Researcher: The target is an RNase H family protein from Solanum: MEVMKNFTESQDKRIGSSIEKMGDRDRSDVRGQVYSILESPVFELYTTEQRIKAAMILCKDDKKMELFLRMGEHDRQTMMWMAVHDKL

The starting nanobody, numbered sequentially along its chain, is: QVQLQESGGGLVQAGGSLRLSCAASGITISGNILAWYRQTPGKQRERIAIIINEDMTLYVDSVKGRFTISRDDAKNTMYLQMNSLIPEDTAVYYCNLLSNRGGIDTYFWGRGTQVTVSS

The predicted pose of the binder on its target:
Amino acid sequence: MEVMKNFTESQDKRIGSSIEKMGDRDRSDVRGQVYSILESPVFELYTTEQRIKAAMILCKDDKKMELFLRMGEHDRQTMMWMAVHDKL
Amino acid sequence: QVQLQESGGGLVQAGGSLRLSCAASGITISGNILAWYRQTPGKQRERIAIIINEDMTLYVDSVKGRFTISRDDAKNTMYLQMNSLIPEDTAVYYCNLLSNRGGIDTYFWGRGTQVTVSS
């Protein structure tokens, strides 16, 4: 009856909402992690404006964010420099 | 055994110039990131310049326009040209190498060289 149909609809909405929330939350968490790295002492020679510019460039592209997070400091230094100087 | 050896420090009058060298052995500098740090007594080491490759450099504001970091990969040596020196530049200067082999970052440090700028 209506209970079974409402249960199925409720589960469908909850599953879809969870997927969207997990996707949005995961992307928000990744942006937070990227910005946290850009604020670290590793990049102390950059200004706040440069760090924000790099964050905006990196966070536009899920693949760039993924690569940046998987990199060690050596490759992050190169990628940060390129972002700040419009070479990405 | 990786070693970094700084040279070229000393005493210089304000307005003068010095050129520091950092010679590497046991590792090639090519493909690696190099930096200069400096430290005054009672303070933490300050990163003052980075060279990622010959065209990719960055400086702390207090040395921009006066200091130039460079590298000669054929000689396995990094340099710091220091011009228009002021007493505030007095410090021990350290070279630093950041290596990435197989995705693993490793830092190497030199022993440091004293720079003293008199007024």

Modeller: Every structure and effect on binding here is a computed prediction, not a measurement.

Researcher: Is binding preserved when the binder carries G31L+M56E?

Modeller: Yes, predicted binding is essentially preserved, and the parent sequence stays. E56 lies against target W81, as methionine does, and adds a hydrogen bond to target H85. In CDR1, L31 loses glycine's backbone hydrogen bond to target H74, so gain and loss may cancel.

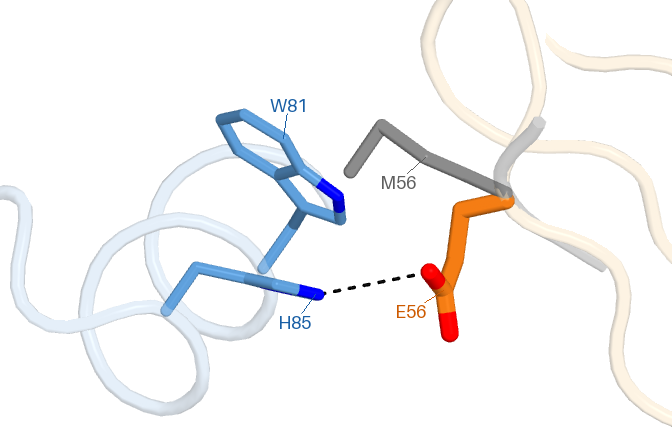
M56E near target W81 and H85, with the old side chain gray, the new one orange and target residues blue. Each close-up shows one of several predicted models, with close polar atoms joined by dashes; the discussion ignores those that don't recur across predictions.

Researcher: Would the binder do better or worse after L98I+I104E+Y107E?

Modeller: Worse, by prediction. In the parent's CDR3, L98 rests against target E73 and H74, Y107 hydrogen-bonds to that glutamate, and I104 has no stable contact. Added negative charge near target E73 might be unwelcome, but the candidate cannot be placed reliably, so the cause is unresolved.

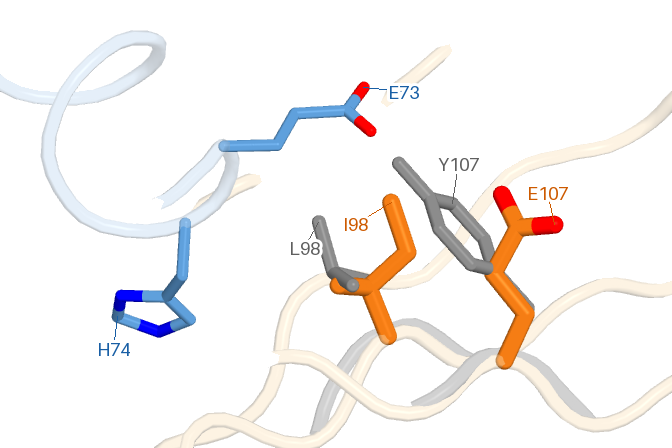
L98I and Y107E beside target E73 and H74.

Researcher: My colleague thinks I50V+L98I binds more poorly than the parent sequence. Is that true?

Modeller: Yes, predicted binding is far poorer. Valine shortens the side chain meeting target L45, while isoleucine moves a branch beside target E73 and H74. Even conservative substitutions can disturb packing, though no dependable pose shows what happens here.

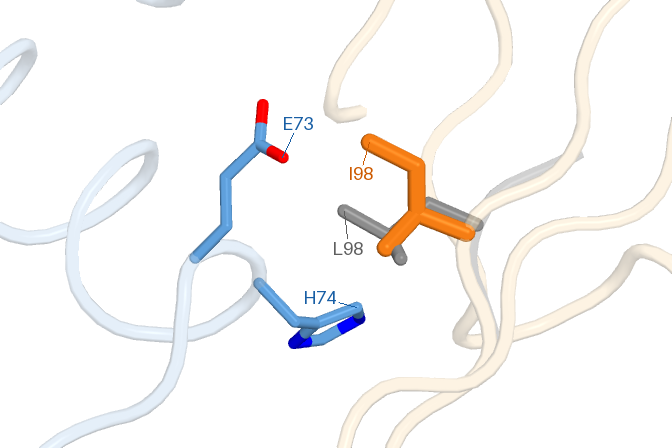
L98I with target E73 and H74.

Researcher: Does binding survive N53P+E54G+D55G?

Modeller: It is predicted to be reduced, and the binder's placement is uncertain. These CDR2 residues hardly engage the target, with only D55 grazing its W81. Proline restricts the backbone and glycines loosen it, so the loop may hold its neighbouring contact residues less well.

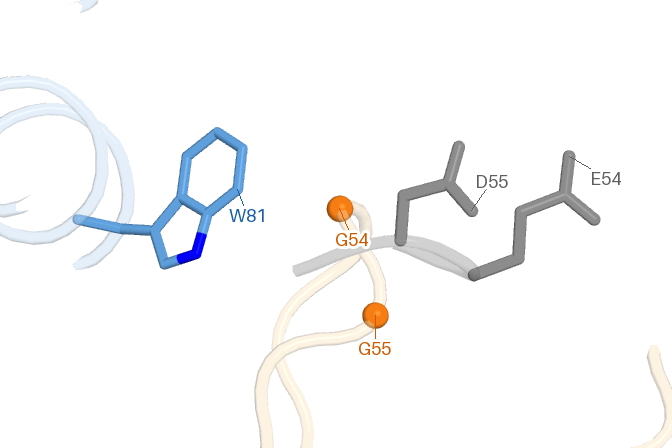
E54G and D55G near target W81.

Researcher: Is binding better or worse with I33L+L98R?

Modeller: Worse in the model. R98 forms a salt bridge with target E73, but both substituted positions stop packing against target H74, and binder N100 and D105 lose contacts with it too. The new charge pair apparently cannot make up for releasing that histidine.

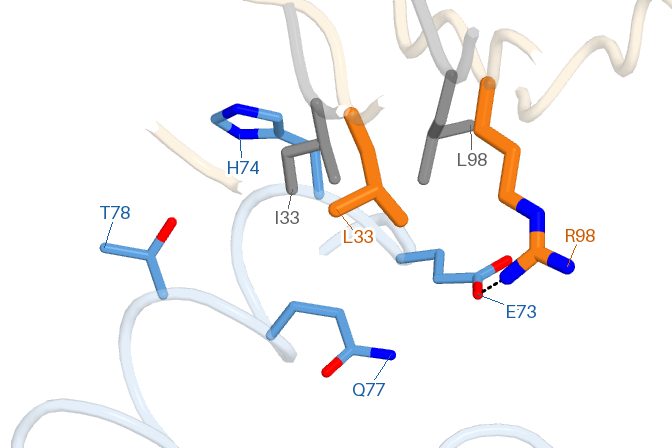
I33L+L98R among target E73, H74, Q77 and T78.

Researcher: Does L98T+Y107F bind more poorly than the parent sequence?

Modeller: Yes, far more poorly, as computed. Threonine offers less hydrophobic surface than leucine to target E73 and H74, and phenylalanine lacks the hydroxyl that tyrosine can offer that glutamate. Without a trustworthy pose, neither substitution can be singled out.

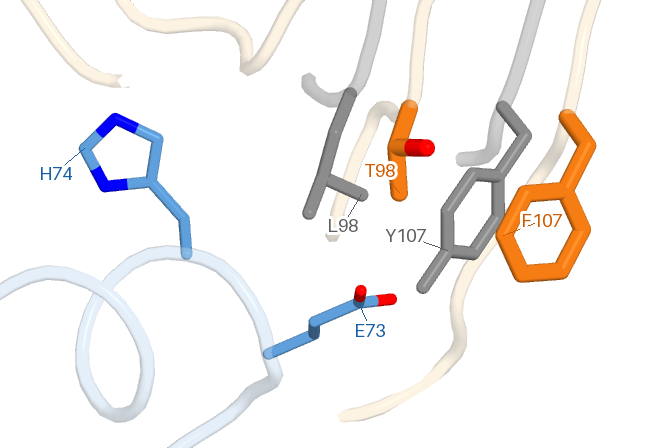
L98T+Y107F beside target E73 and H74.

Researcher: Is binding maintained in the I50V+L98Y candidate?

Modeller: No, it is expected to weaken. V50 still reaches target L45, but Y98 keeps only target E73. Binder G31 and N100 lose their hold on target H74, and framework R47 loses its salt bridge to target E73. The aromatic ring may be too bulky here.

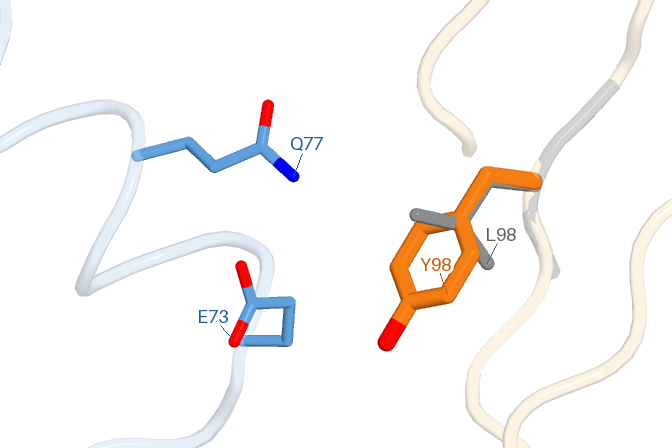
L98Y with target E73 and Q77.

Researcher: Would the nanobody bind better or worse after T57I+Y59L?

Modeller: Neither, binding is predicted to be similar, so the parent sequence stands. Position 57 loses its backbone hydrogen bond to target W81, and position 59 loses a faint touch on target L45. Neither contact seems decisive.

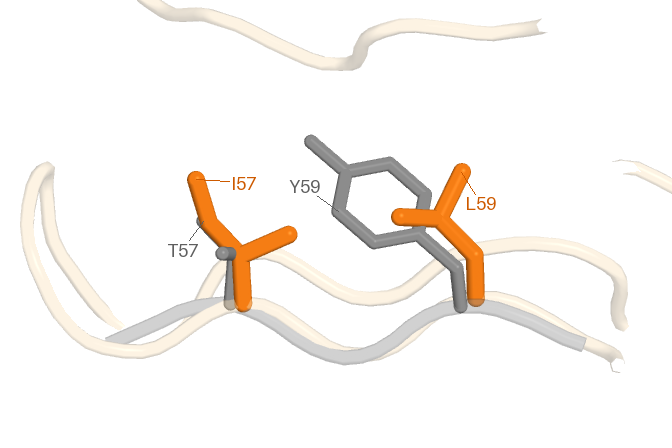
T57I+Y59L, with no target residue close enough to draw.

Researcher: My colleague expects I33T+N100S to weaken binding. Do you agree?

Modeller: No, predicted binding is far stronger, and this becomes the parent sequence. Where I33 only presses against target H74 and Q77, T33 hydrogen-bonds to both and also engages the histidine through its backbone. S100 merely brushes the target, whereas asparagine leans on that histidine. A small hydroxyl side chain at 33 plausibly suits this polar patch, although the substitutions are not separated.

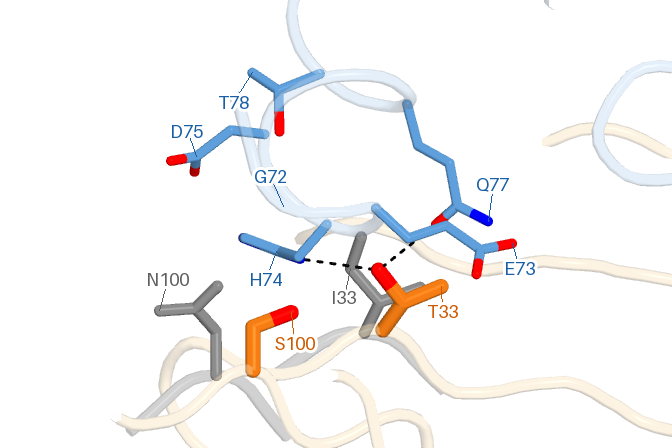
I33T+N100S among target G72, E73, H74, D75, Q77 and T78.

Researcher: Is binding preserved after adding L98I+D105H?

Modeller: No, modelled binding is reduced. I98 keeps leucine's contact with target E73, but H105 loses aspartate's hydrogen bond to that residue's backbone. Hydrogen bonds from binder G31 to target H74 and binder T33 to target Q77 also disappear. The cost may come from these losses together.

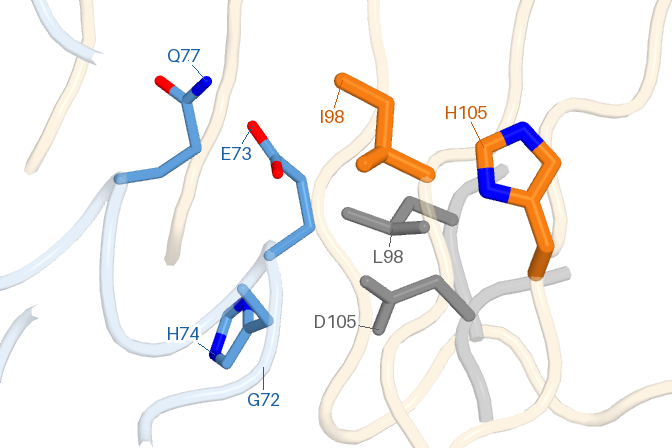
L98I+D105H near target G72, E73, H74 and Q77.

Researcher: Better or worse with Y59F+L98I?

Modeller: Better, by prediction, and both substitutions are carried forward. Their own contacts hardly change: F59 grazes target L45, and I98 sits against target E73. Elsewhere, binder R47 regains its salt bridge to that glutamate and S100 hydrogen-bonds to its backbone, while T33 releases target Q77. The benefit may be indirect, and L98I evidently fares differently depending on its company.

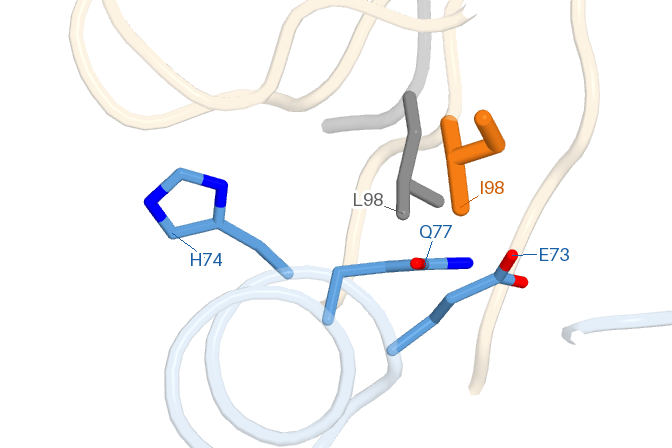
L98I beside target E73, H74 and Q77.

Researcher: Is N32S+M56W a poorer binder than this parent sequence?

Modeller: Yes, far poorer in the prediction. Position 32 still only skims target H74. W56 spreads across target Y46, Q50, W81, V84 and H85, but the binder shifts: its I52 leaves target T78 and W81, and its S100 loses the bond to target E73. The large ring seems to gain contacts by displacing more useful ones.

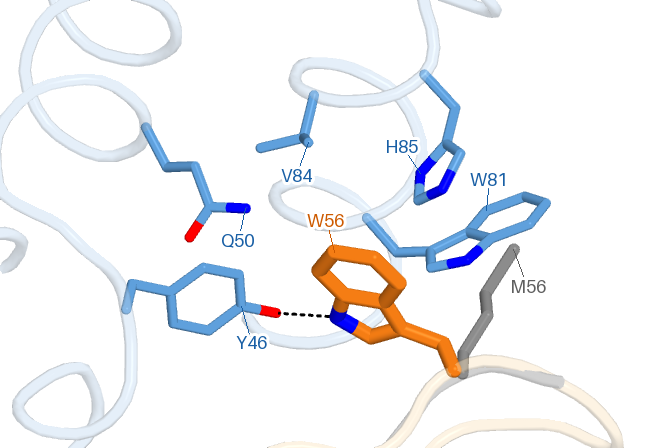
M56W with target Y46, Q50, W81, V84 and H85.

Researcher: Does binding hold up with I52A+D55S+T57Q?

Modeller: No, it is predicted to fall sharply. I52 lies across Q77, T78 and W81 on a target helix, which alanine no longer reaches. S55 settles against target W81, while Q57 makes no lasting contact. Losing isoleucine's hydrophobic bulk is the likeliest explanation, though it is not isolated.

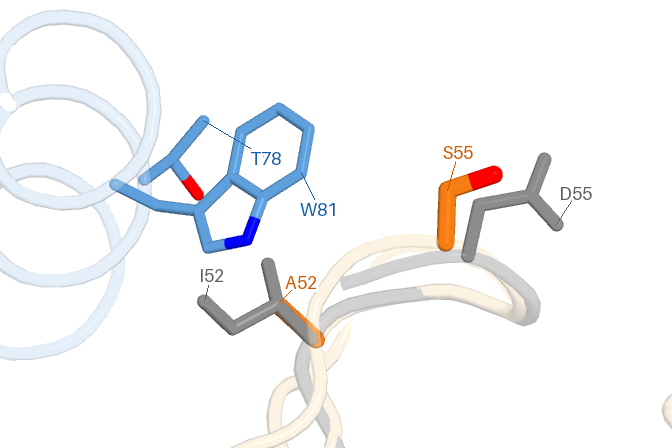
I52A and D55S near target T78 and W81.

Researcher: Would L58F+S100Y bind better or worse?

Modeller: Far worse, as modelled, with no reliable placement. In the parent sequence, L58 fits against target L45 and Y46, and S100 tucks beside target G72, bonding to the backbone of target E73. Aromatic rings could crowd either site, but that is conjecture.

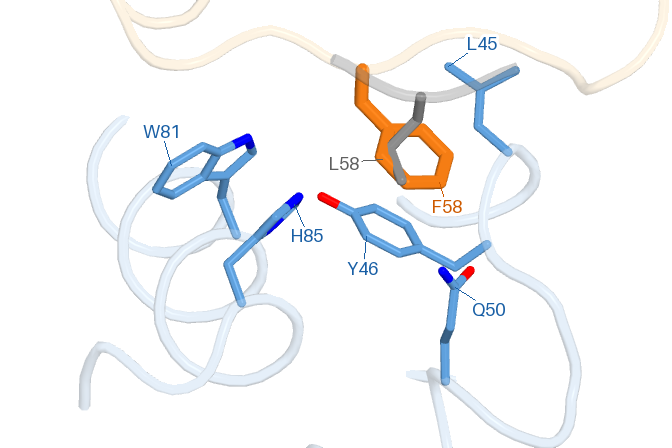
L58F among target L45, Y46, Q50, W81 and H85.

Researcher: My colleague suspects L58V+I104G weakens binding. Is that so?

Modeller: No, it is expected to bind more strongly and becomes the parent sequence. The smaller V58 retains target L45 and Y46, and position 104 has no stable contact before or after. Glycine might let CDR3 relax, but the contacts do not explain the gain.

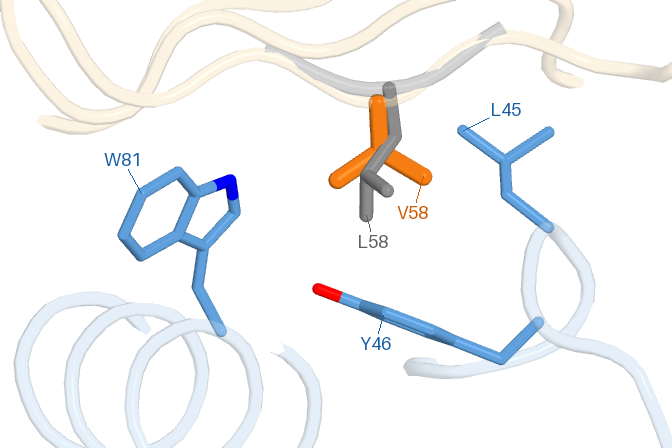
L58V beside target L45, Y46 and W81.

Researcher: Is binding preserved in the N32L+S100N candidate?

Modeller: No, computed binding is reduced. Position 32 remains marginal. N100 trades serine's bond to the backbone of target E73 for hydrogen bonding and packing with target H74, while binder T33 loses its backbone bond to that histidine. Asparagine may compete with threonine for the same partner.

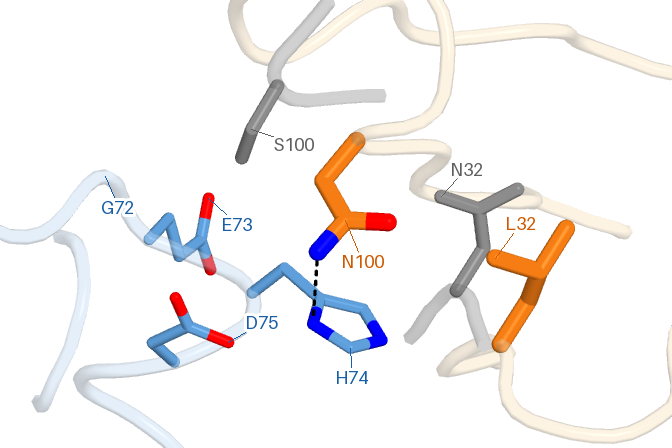
N32L+S100N near target G72, E73, H74 and D75.

Researcher: Would the binder hold the target more tightly or less after V58Q+D105H+Y107E?

Modeller: More tightly, by prediction, and all three are kept. Q58 preserves the packing against target L45 and Y46. H105 and E107 give up their predecessors' hydrogen bonds to target E73, while binder T33 regains contact with target Q77 and binder R47 with target V42. Removing D105's negative charge from beside that glutamate may help, but D105H also appears in an earlier, weaker candidate, so any benefit seems to depend on context.

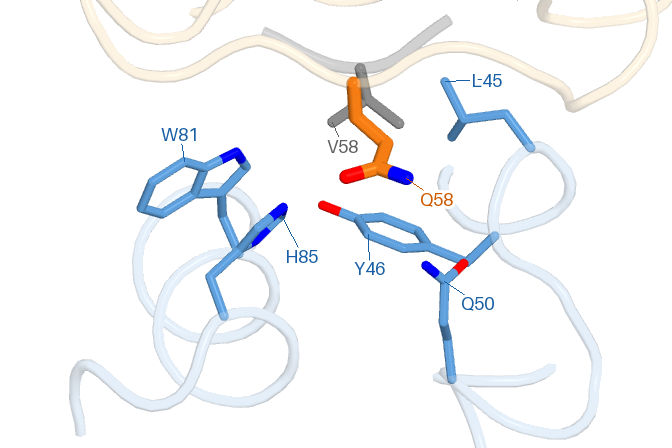
V58Q with target L45, Y46, Q50, W81 and H85.

Researcher: Does T33I+I98L bind more poorly than the parent sequence?

Modeller: Yes, predicted binding is far poorer. Restoring isoleucine replaces T33's hydrogen bonds to target H74 with packing alone. L98 touches target H74 as well as E73, but binder I52 loses target Q77 and T78. This supports a polar residue at 33, without separating it from the change at 98.

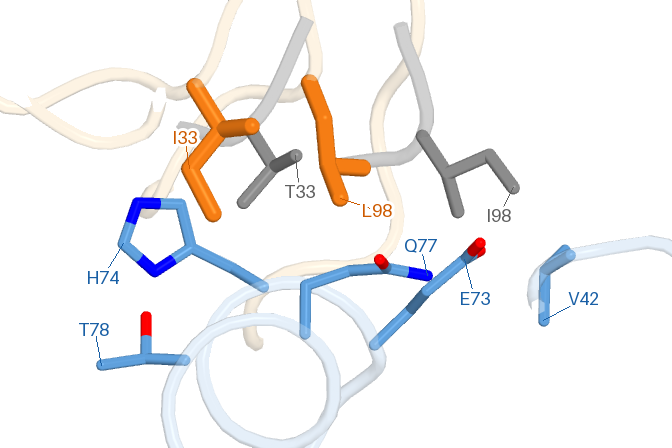
T33I+I98L among target V42, E73, H74, Q77 and T78.

Researcher: Which design is best overall?

Modeller: The one carrying I33T+L58Q+Y59F+L98I+N100S+I104G+D105H+Y107E. It is predicted to bind far better than the start, with a confidently modelled interface: QVQLQESGGGLVQAGGSLRLSCAASGITISGNTLAWYRQTPGKQRERIAIIINEDMTQFVDSVKGRFTISRDDAKNTMYLQMNSLIPEDTAVYYCNLISSRGGGHTEFWGRGTQVTVSS

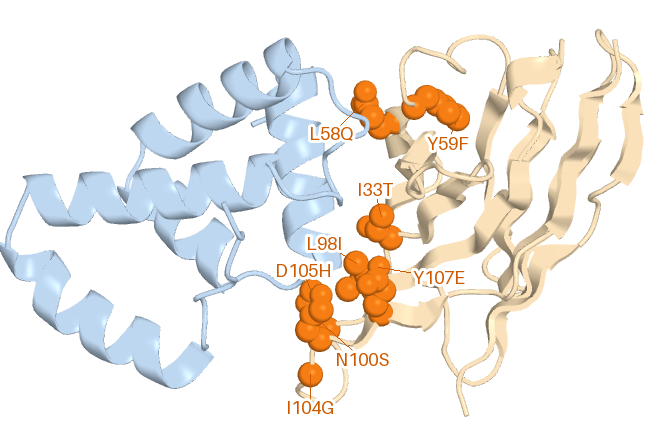
The final complex, with the target pale blue, the binder pale orange and side chains that differ from the start as orange spheres.

Researcher: What does this target want from a binder?

Modeller: The predictions favor small hydroxyl side chains around target G72 to H74: binder T33 bonding to the histidine, and S100 to the backbone of target E73. Beside them, position 98 suits a medium aliphatic residue such as isoleucine.

They also favor hydrophobic packing from CDR2, with I52 across target Q77, T78 and W81, and M56 against that tryptophan. Binder I50, Q58 and V60 surround target L45, with Q58 also meeting target Y46, while framework R47 holds the target loop at V42, E44 and L45. Hydrogen bonds from binder positions 105 and 107 appear dispensable in the final setting.

They disfavor candidates with aromatic rings at binder positions 56, 58, 98 or 100, arginine or threonine at 98, alanine at 52, or proline and glycines at 53 to 55. Since substitutions come in groups, these preferences are inferences, but they suggest avoiding new contacts that cost the existing fit along the target helix from H74 to W81.